Q: What is the target, and where does the binder sit on it?

A: It is a hemerythrin-like domain-containing protein from Legionella. The site is a largely helical surface, with nonpolar patches among charged side chains, met by the second and third helices of a 76-residue minibinder. All structures and binding outcomes here are computed, not measured.

Q: The target sequence is: MNAIDFLIKEHNHVRETLAQISNPSHPNESREKLFNSLCHELIRHEAMEHAIWYPCFKNNSQLDPAVRHLLSEEKHAENAIEQLKNIHQPHEWEKKFFQLKEEIEKHAQEEEQQFFPAVKKLLSNNELEQIGLDMFHFKQDYEGSLN

The starting binder is: QSSKEELEKARELFEKYKDEAKELAKELKEQGDPLAERVEDAIEFFEELSESDRFLKHLPPRLAAFLRFVRRRLAQ

Predicted starting complex, target first:
């Protein structure tokens, strides 16, 4: 699996988790577990991007500004997650969570519709396959270090 | 207050793991392994991220996982 396909698969899993959290039939206890799972998924996804994916573009003058923009969105999302952990009133929580969901979706779409096509013009399929293999191995090692 | 202590601990652990990664990059380079350049680029990227307190608190476990990834490659 090449790196771009790997990342899109990760994005789709996050989308599924976001949809489950947004389902009004879920009890509050189930939503709390799903939110904690989302946070773990996002932190892991960022870890793989920071260790394997983004460094590939550090010295690329065309792509480095896009990486900086994506990082700023990740920082904003992390701040929103911390704010959500401190919101105890359900209506306020739901409103803030909807905003976070929109931010995550916008971030994923910017990657899929703008960043990934730009990368495909610069990297061969073979290069993307090598990066994808490294991502797979990193993810296994990341999960192992957490135990 | 305790957030400052957590960030100081994160900085210390980050610097320790960064030094370990630099030593692994040297070892890979001596072996002629093309992974050496990838490790060097990742170290530079992690250093830039560490300037943000938000990212810094998450960097030690990320760098630890990266070290395990690199060490696995060296063992092969």
């Amino acid at each position: 699996m090449n790196a771009i396909d790997f990342l899109i698969k990760e994005h789709n899993h996050v989308r599924e988790t976001l949809a489950q959290i947004s389902n009004p039939s879920h009890p509050n206890e189930s939503r709390e577990k799903l939110f904690n799972s989302l946070c773990h998924e996002l932190i892991r996804h960022e870890a793989m991007e920071h260790a394997i994916w983004y460094p590939c573009f550090k010295n690329n003058s065309q792509l480095d500004p896009a990486v900086r923009h994506l990082l700023s969105e990740e920082k904003h999302a992390e701040n929103a997650i911390e704010q959500l952990k401190n919101i105890h009133q359900p209506h306020e929580w739901e409103k803030k969570f909807f905003q976070l969901k929109e931010e995550i979706e916008k971030h994923a779409q910017e990657e899929e519709q703008q960043f990934f096509p730009a990368v495909k013009k610069l990297l061969s399929n073979n290069e993307l396959e090598q990066i994808g293999l490294d991502m797979f191995h990193f993810k296994q090692d990341y999960e192992g270090s957490l135990n | 207050q305790s957030s400052k202590e957590e960030l100081e601990k994160a900085r210390e652990l980050f610097e320790k793991y960064k030094d370990e990664a630099k030593e692994l990059a040297k070892e890979l380079k001596e072996q002629g392994d093309p992974l050496a350049e990838r490790v060097e680029d990742a170290i530079e990227f992690f250093e830039e991220l560490s300037e943000s307190d938000r990212f810094l608190k998450h960097l030690p476990p990320r760098l630890a996982a990266f070290l395990r990834f690199v060490r696995r490659r060296l063992a092969q």

The first candidate changes binder Phe45 to Tyr. Is binding preserved?

A: Phe45, on helix 2, lies against target His50, Tyr54, Pro55, Val67 and Leu71. With tyrosine, predicted binding is reduced. It gains a hydrogen bond to target Asp64, but leaves His50, and binder Leu49 and Phe55 lose target Leu71. Accommodating the hydroxyl may disturb the neighbouring packing.

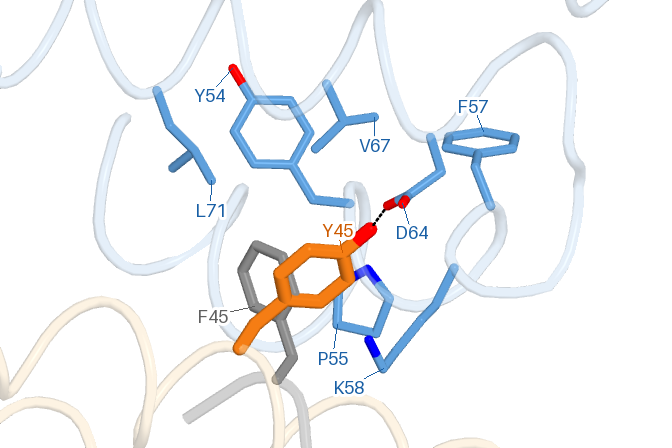
Phe45 to Tyr, with the old side chain gray, the new one orange and target residues, including Tyr54, Pro55 and Asp64, blue. Dashes in these pictures mark polar contacts in a single prediction; the discussion ignores those that don't recur across predictions.

Q: How does Ala42 to Leu, with Phe55 to Met, alter recognition of the target?

A: Binder Ala42 touches target Pro55, while Phe55, on helix 3, meets target His50, Leu71 and Lys75. Predicted recognition worsens greatly, and no reliable bound arrangement emerges. Crowding by leucine or loss of the aromatic ring could be responsible.

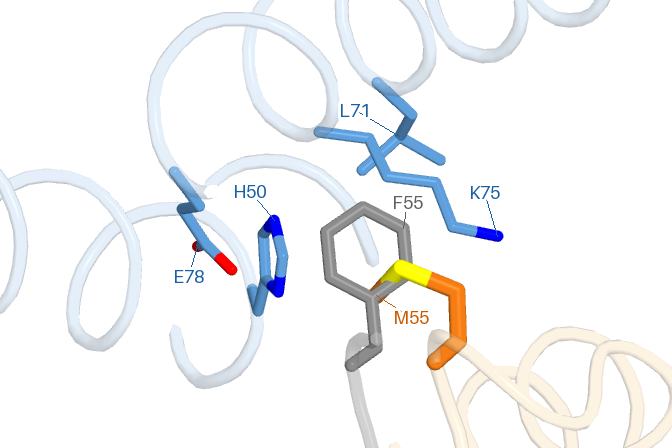
Phe55 to Met, with target His50, Leu71, Lys75 and Glu78.

Q: Tell me plainly whether Glu44 to Asp helps or harms.

A: Glu44, on helix 2, rests against target Lys58. In the prediction it does neither, really, so glutamate stays. Aspartate keeps the charge and still reaches that lysine, which probably explains the tolerance.

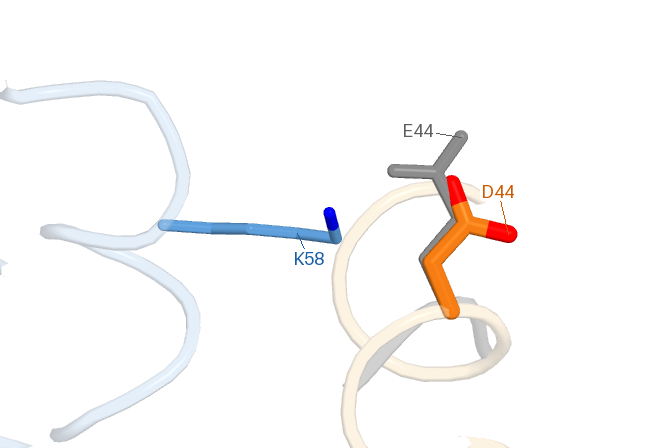
Glu44 to Asp, beside target Lys58.

Q: Give me a call on Ala42 to Phe with Arg54 to Lys: keep, cut, or indifferent?

A: Binder Ala42 sits on target Pro55. Arg54, on helix 3, contacts target Lys75 and Glu78 and hydrogen-bonds to Asn79. Cut; predicted binding is far worse, with no dependable placement. Both pairs that enlarge Ala42 fare badly, suggesting limited room, though neither isolates it.

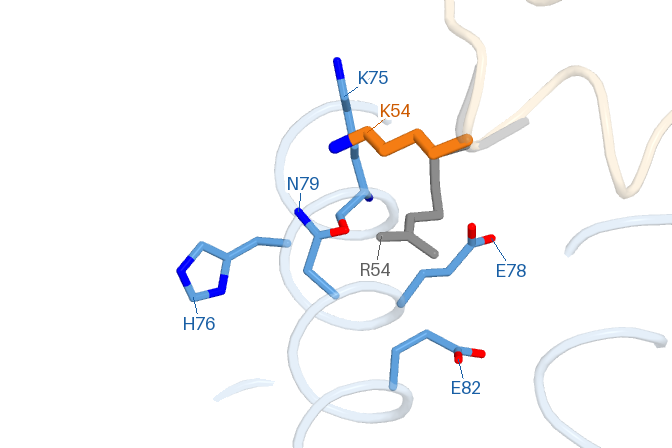
Arg54 to Lys, laid onto the earlier design's pose, with target Lys75, Glu78 and Asn79.

Q: Does Glu44 to Arg, with Arg73 to Pro, give better affinity than the best design so far?

A: Binder Glu44 touches target Lys58, and Arg73, on helix 3, forms a salt bridge with target Asp134. No, expected affinity is much poorer, and the complex is too uncertain to read. The new arginine might repel the lysine, while proline removes a charge and tends to break helices.

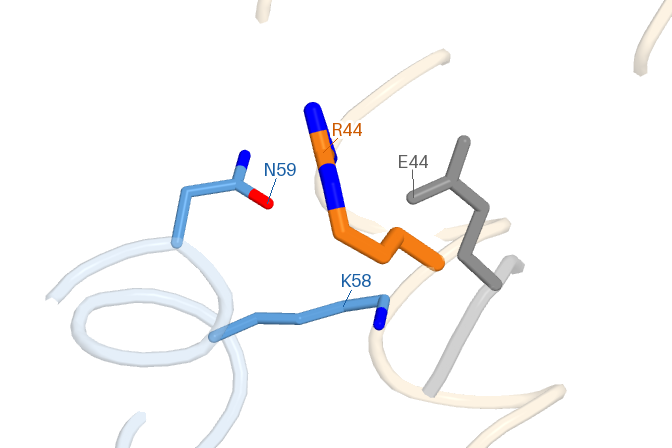
Glu44 to Arg, laid onto the earlier design's pose, with target Lys58 and Asn59.

Q: I only have budget for improvements. Does Phe69 to Leu qualify?

A: Phe69, on helix 3, covers target Ile52, Asp134, His137 and Phe138, with a backbone hydrogen bond to Asp141. It doesn't qualify; predicted binding is flat. Leucine retains target Asp134, His137 and Phe138, so a smaller hydrophobic side chain apparently suffices.

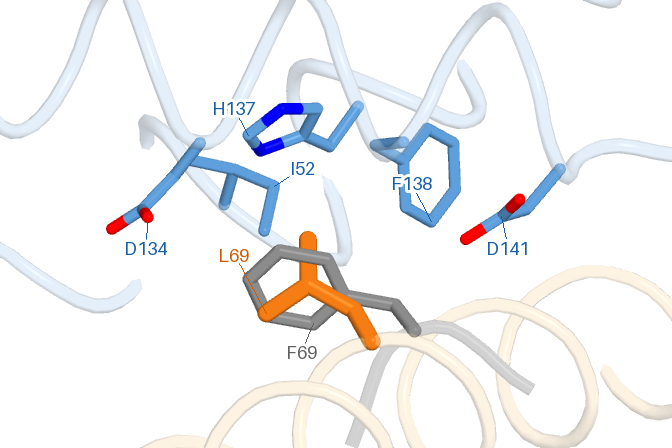
Phe69 to Leu, with target Ile52, Asp134, His137, Phe138 and Asp141.

Q: Does binding survive Arg62 to Leu together with Ala65 to Arg?

A: Both sit on helix 3. Arg62 touches target Ala47, pairs with Glu46 and hydrogen-bonds to His50; binder Ala65 faces target Phe138 and Tyr142. No, predicted binding falls sharply, leaving no trustworthy pose. Lost polar contacts could matter, as could forcing a long, charged side chain against aromatic rings.

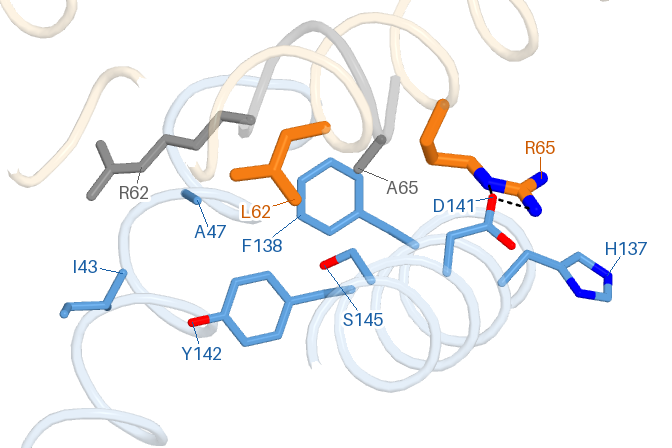
Arg62 to Leu and Ala65 to Arg, with target Ile43, Ala47, Phe138 and Tyr142.

Q: What do Phe45 to Leu and Phe66 to Arg together do to recognition?

A: Binder Phe45 occupies the patch around target Tyr54, and Phe66, on helix 3, lies on target Ala51 and Ile52. Modelled recognition becomes far worse, and the binder cannot be placed with confidence. Burying arginine's charge on a nonpolar surface is a plausible cause, but this pair alone cannot establish it.

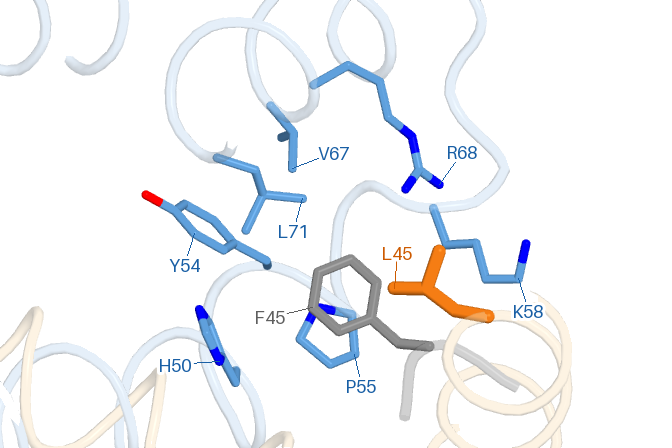
Phe45 to Leu, laid onto the earlier design's pose, with target His50, Tyr54, Pro55 and Leu71.

Q: Does Lys57 to Val help or harm?

A: Lys57, on helix 3, makes a salt bridge with target Glu82. The substitution helps predicted binding, and this becomes the best design so far. Valine has no lasting contact with the target, so the contacts don't explain the gain.

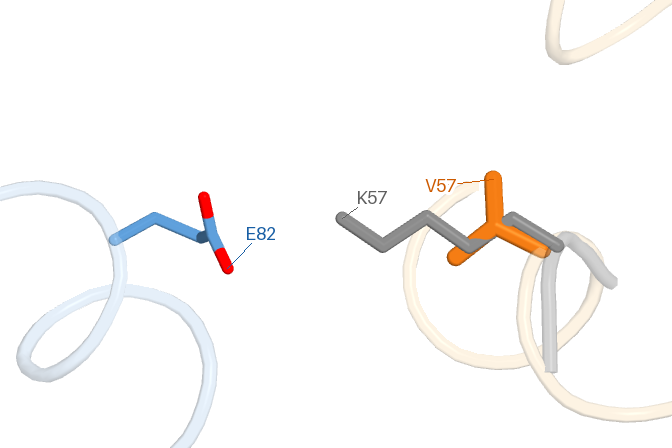
Lys57 to Val, with target Glu82.

Q: On that design, is Ala65 to Leu with Arg73 to Gly a keep, a cut, or indifferent?

A: Binder Ala65 meets target Phe138 and Tyr142, and binder Arg73 pairs with target Asp134. Cut; predicted binding worsens greatly. Leucine adds contact with target Asp141, but binder Arg68 loses its hydrogen bond to that residue's backbone. Glycine gives up the salt bridge and may loosen the helix, so either substitution could contribute.

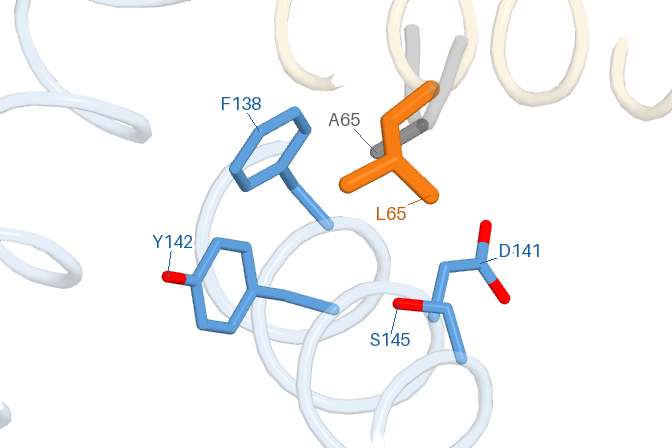
Ala65 to Leu, with target Phe138, Asp141, Tyr142 and Ser145.

Q: Does Phe45 to Leu alone give better affinity than the best design so far?

A: The ring spans target His50, Tyr54, Pro55, Val67 and Leu71. Yes, predicted affinity is better, and Leu45 is carried forward with Val57. Leucine keeps target His50, Tyr54 and Pro55, while binder Asp41 gains contact with target Lys58. Less bulk may let helix 2 settle better. This also points to Arg66 as the likely problem in the earlier pair.

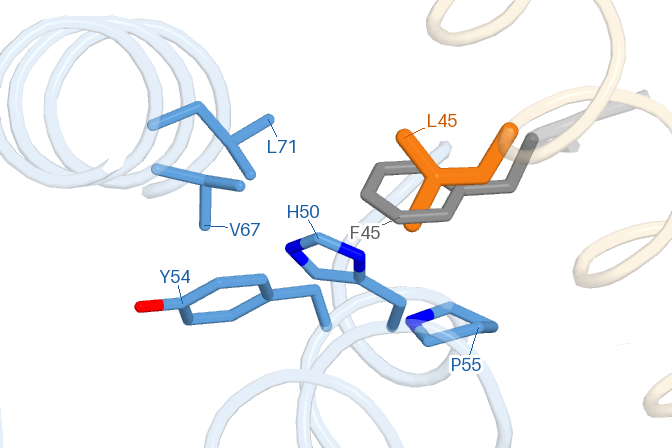
Phe45 to Leu, with target His50, Tyr54, Pro55, Val67 and Leu71.

Q: Does Ala65 to Val, with Arg72 to Asn, earn a place in my budget?

A: Binder Ala65 adjoins target Phe138 and Tyr142, and Arg72, further along helix 3, forms a salt bridge with target Asp141. It doesn't; computed binding goes down. Valine adds contact with that aspartate, but asparagine hardly reaches it. The lost charge pair or valine's poor fit to helices may be the cost.

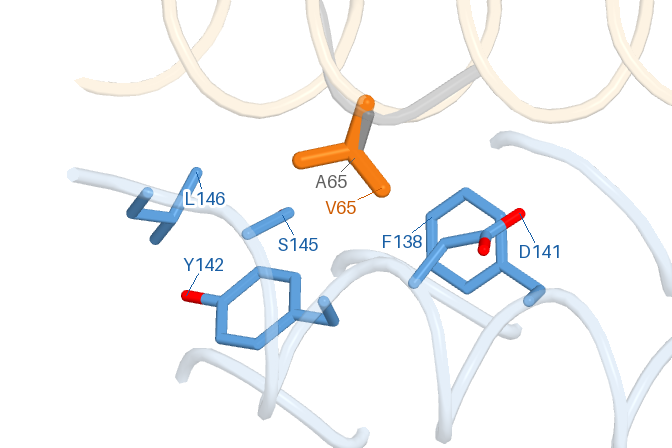
Ala65 to Val, with target Phe138, Asp141 and Tyr142.

Q: Is binding preserved with Phe46 to Leu and Leu49 to Met?

A: On helix 2, Phe46 touches target His50 and Ala51, and binder Leu49 touches target His50 and Leu71. No, predicted binding is greatly reduced. Methionine keeps both partners, but the new leucine only grazes target His50, which binder Leu45 and Phe55 lose. Packing around this histidine seems to unravel, though neither substitution is isolated.

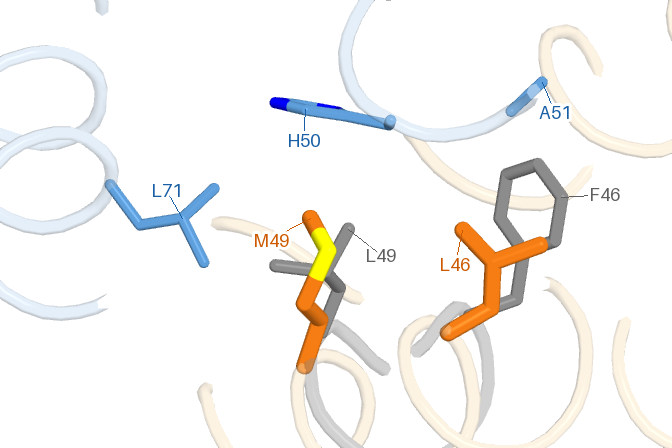
Leu49 to Met and Phe46 to Leu, with target His50, Ala51 and Leu71.

Q: How does recognition respond to Phe46 to Tyr with Phe69 to Thr?

A: Binder Phe46 rests on target His50 and Ala51, and binder Phe69 on target Ile52, Asp134, His137 and Phe138. Recognition is predicted to worsen greatly. Tyrosine keeps the same partners, whereas threonine trades its packing for hydrogen bonds to target Asp141. Since leucine is tolerated at 69, lost hydrophobic cover is a reasonable suspect, although tyrosine may contribute.

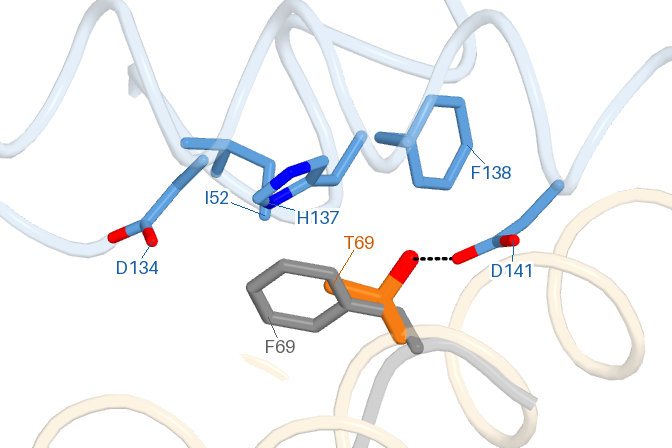
Phe69 to Thr, with target Ile52, Asp134, His137, Phe138 and Asp141.

Q: Plainly, do Arg38 to Phe and Leu45 to Trp help or harm?

A: Arg38, on helix 2, pairs with target Asp134, and binder Leu45 contacts target His50, Tyr54 and Pro55. They harm predicted binding severely. Phenylalanine reaches target Ile52 and tryptophan spreads onto target Lys58, Val67 and Leu71, but the salt bridges from binder Arg38 and Glu48 disappear. The extra bulk apparently cannot repay what is lost.

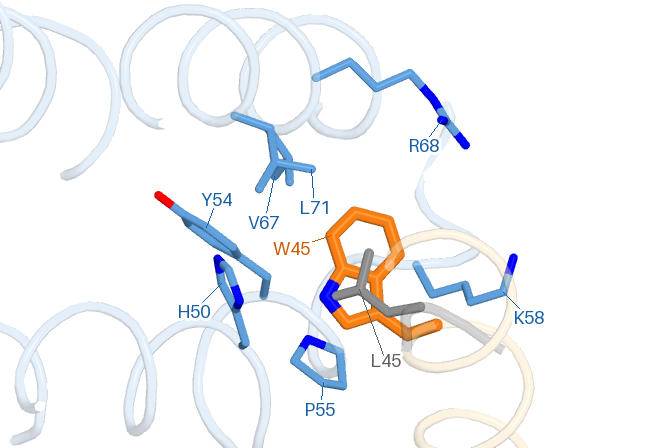
Leu45 to Trp, with target His50, Tyr54, Pro55, Lys58 and Leu71.

Q: What is your call on Pro61 to Leu with Arg62 to Ile?

A: Pro61, on helix 3, brushes target Tyr142 and Ser145. Binder Arg62 now forms salt bridges with target Glu46 and Glu78, besides meeting Ala47 and His50. Keep both; predicted binding improves. Leucine remains peripheral, while isoleucine lies against target Ala47 and Tyr142. Nonpolar packing may suit that spot, or removing proline may steady the helix.

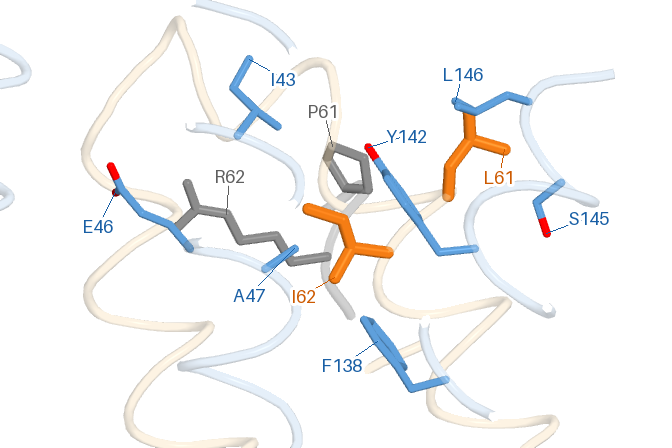
Arg62 to Ile and Pro61 to Leu, with target Glu46, Ala47, Tyr142 and Ser145.

Q: Does Asp41 to Glu, with Ala65 to Asp, improve on that design's affinity?

A: Asp41, on helix 2, touches target Pro55 and Lys58 and hydrogen-bonds to Asn59. Binder Ala65 sits against target Phe138, Asp141 and Tyr142. No, expected affinity is far poorer, with no convincing complex. An acid at 65 could repel target Asp141, though the longer side chain at 41 may also interfere.

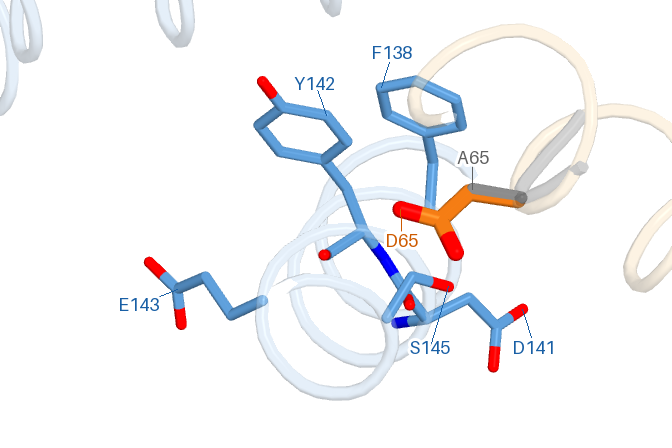
Ala65 to Asp, laid onto the earlier design's pose, with target Phe138, Asp141 and Tyr142.

Q: Would Asp41 to Asn with Arg54 to Leu qualify for my budget?

A: Binder Asp41 contacts target Pro55, Lys58 and Asn59. Binder Arg54 now touches target Ile43, hydrogen-bonds to the Cys39 backbone and pairs with Glu78, but lies near the positive charge of target Lys85. It qualifies; predicted binding goes up, and both are kept. Asparagine retains its contacts and adds a hydrogen bond to the backbone of target Pro55, while leucine nestles against target Glu78, Ile81 and Glu82. The amide's ability to donate a hydrogen bond, the new packing or relief of repulsion could each help.

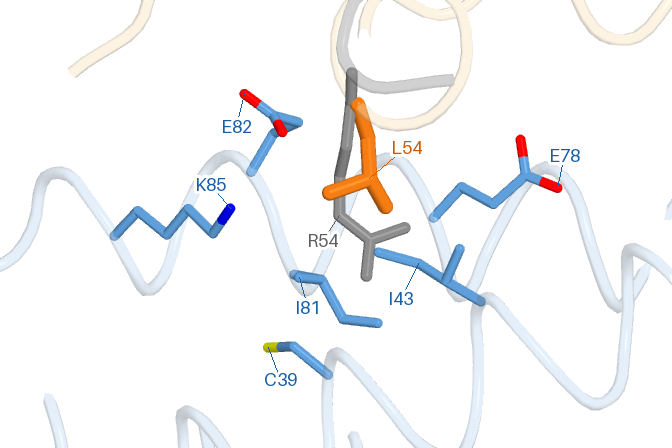
Arg54 to Leu, with target Glu78, Ile81, Glu82 and Lys85.

Q: Which design comes out best overall?

A: The one combining Asp41 to Asn, Phe45 to Leu, Arg54 to Leu, Lys57 to Val, Pro61 to Leu and Arg62 to Ile. Its predicted binding is far better than the starting binder's.

Its sequence is: QSSKEELEKARELFEKYKDEAKELAKELKEQGDPLAERVENAIELFEELSESDLFLVHLPLILAAFLRFVRRRLAQ

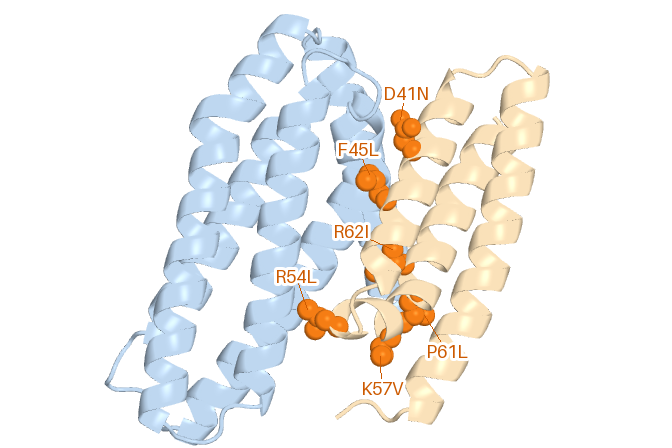
The final complex, with the target pale blue, the binder pale orange and side chains that differ from the start as orange spheres.

Q: So what does this target want from a binder?

A: The predictions favor a closely fitted hydrophobic centre. On helix 2, that means Leu45, Phe46 and Leu49 around target His50, with leucine preferred to an aromatic ring at 45. On helix 3, Phe66 covers target Ala51, and position 69 takes phenylalanine or leucine. Nonpolar residues at binder 54, 57, 61 and 62 are also favored, though among these only Val57 is assessed alone.

Around that centre, the favored design has an amide at 41 that hydrogen-bonds to target Pro55 and Asn59, and arginines at 38, 72 and 73 facing target Asp134 and Asp141. The predictions argue against removing those arginines, enlarging binder Ala42 or Ala65, or making positions 66 and 69 charged or polar, although these warnings all rest on paired substitutions.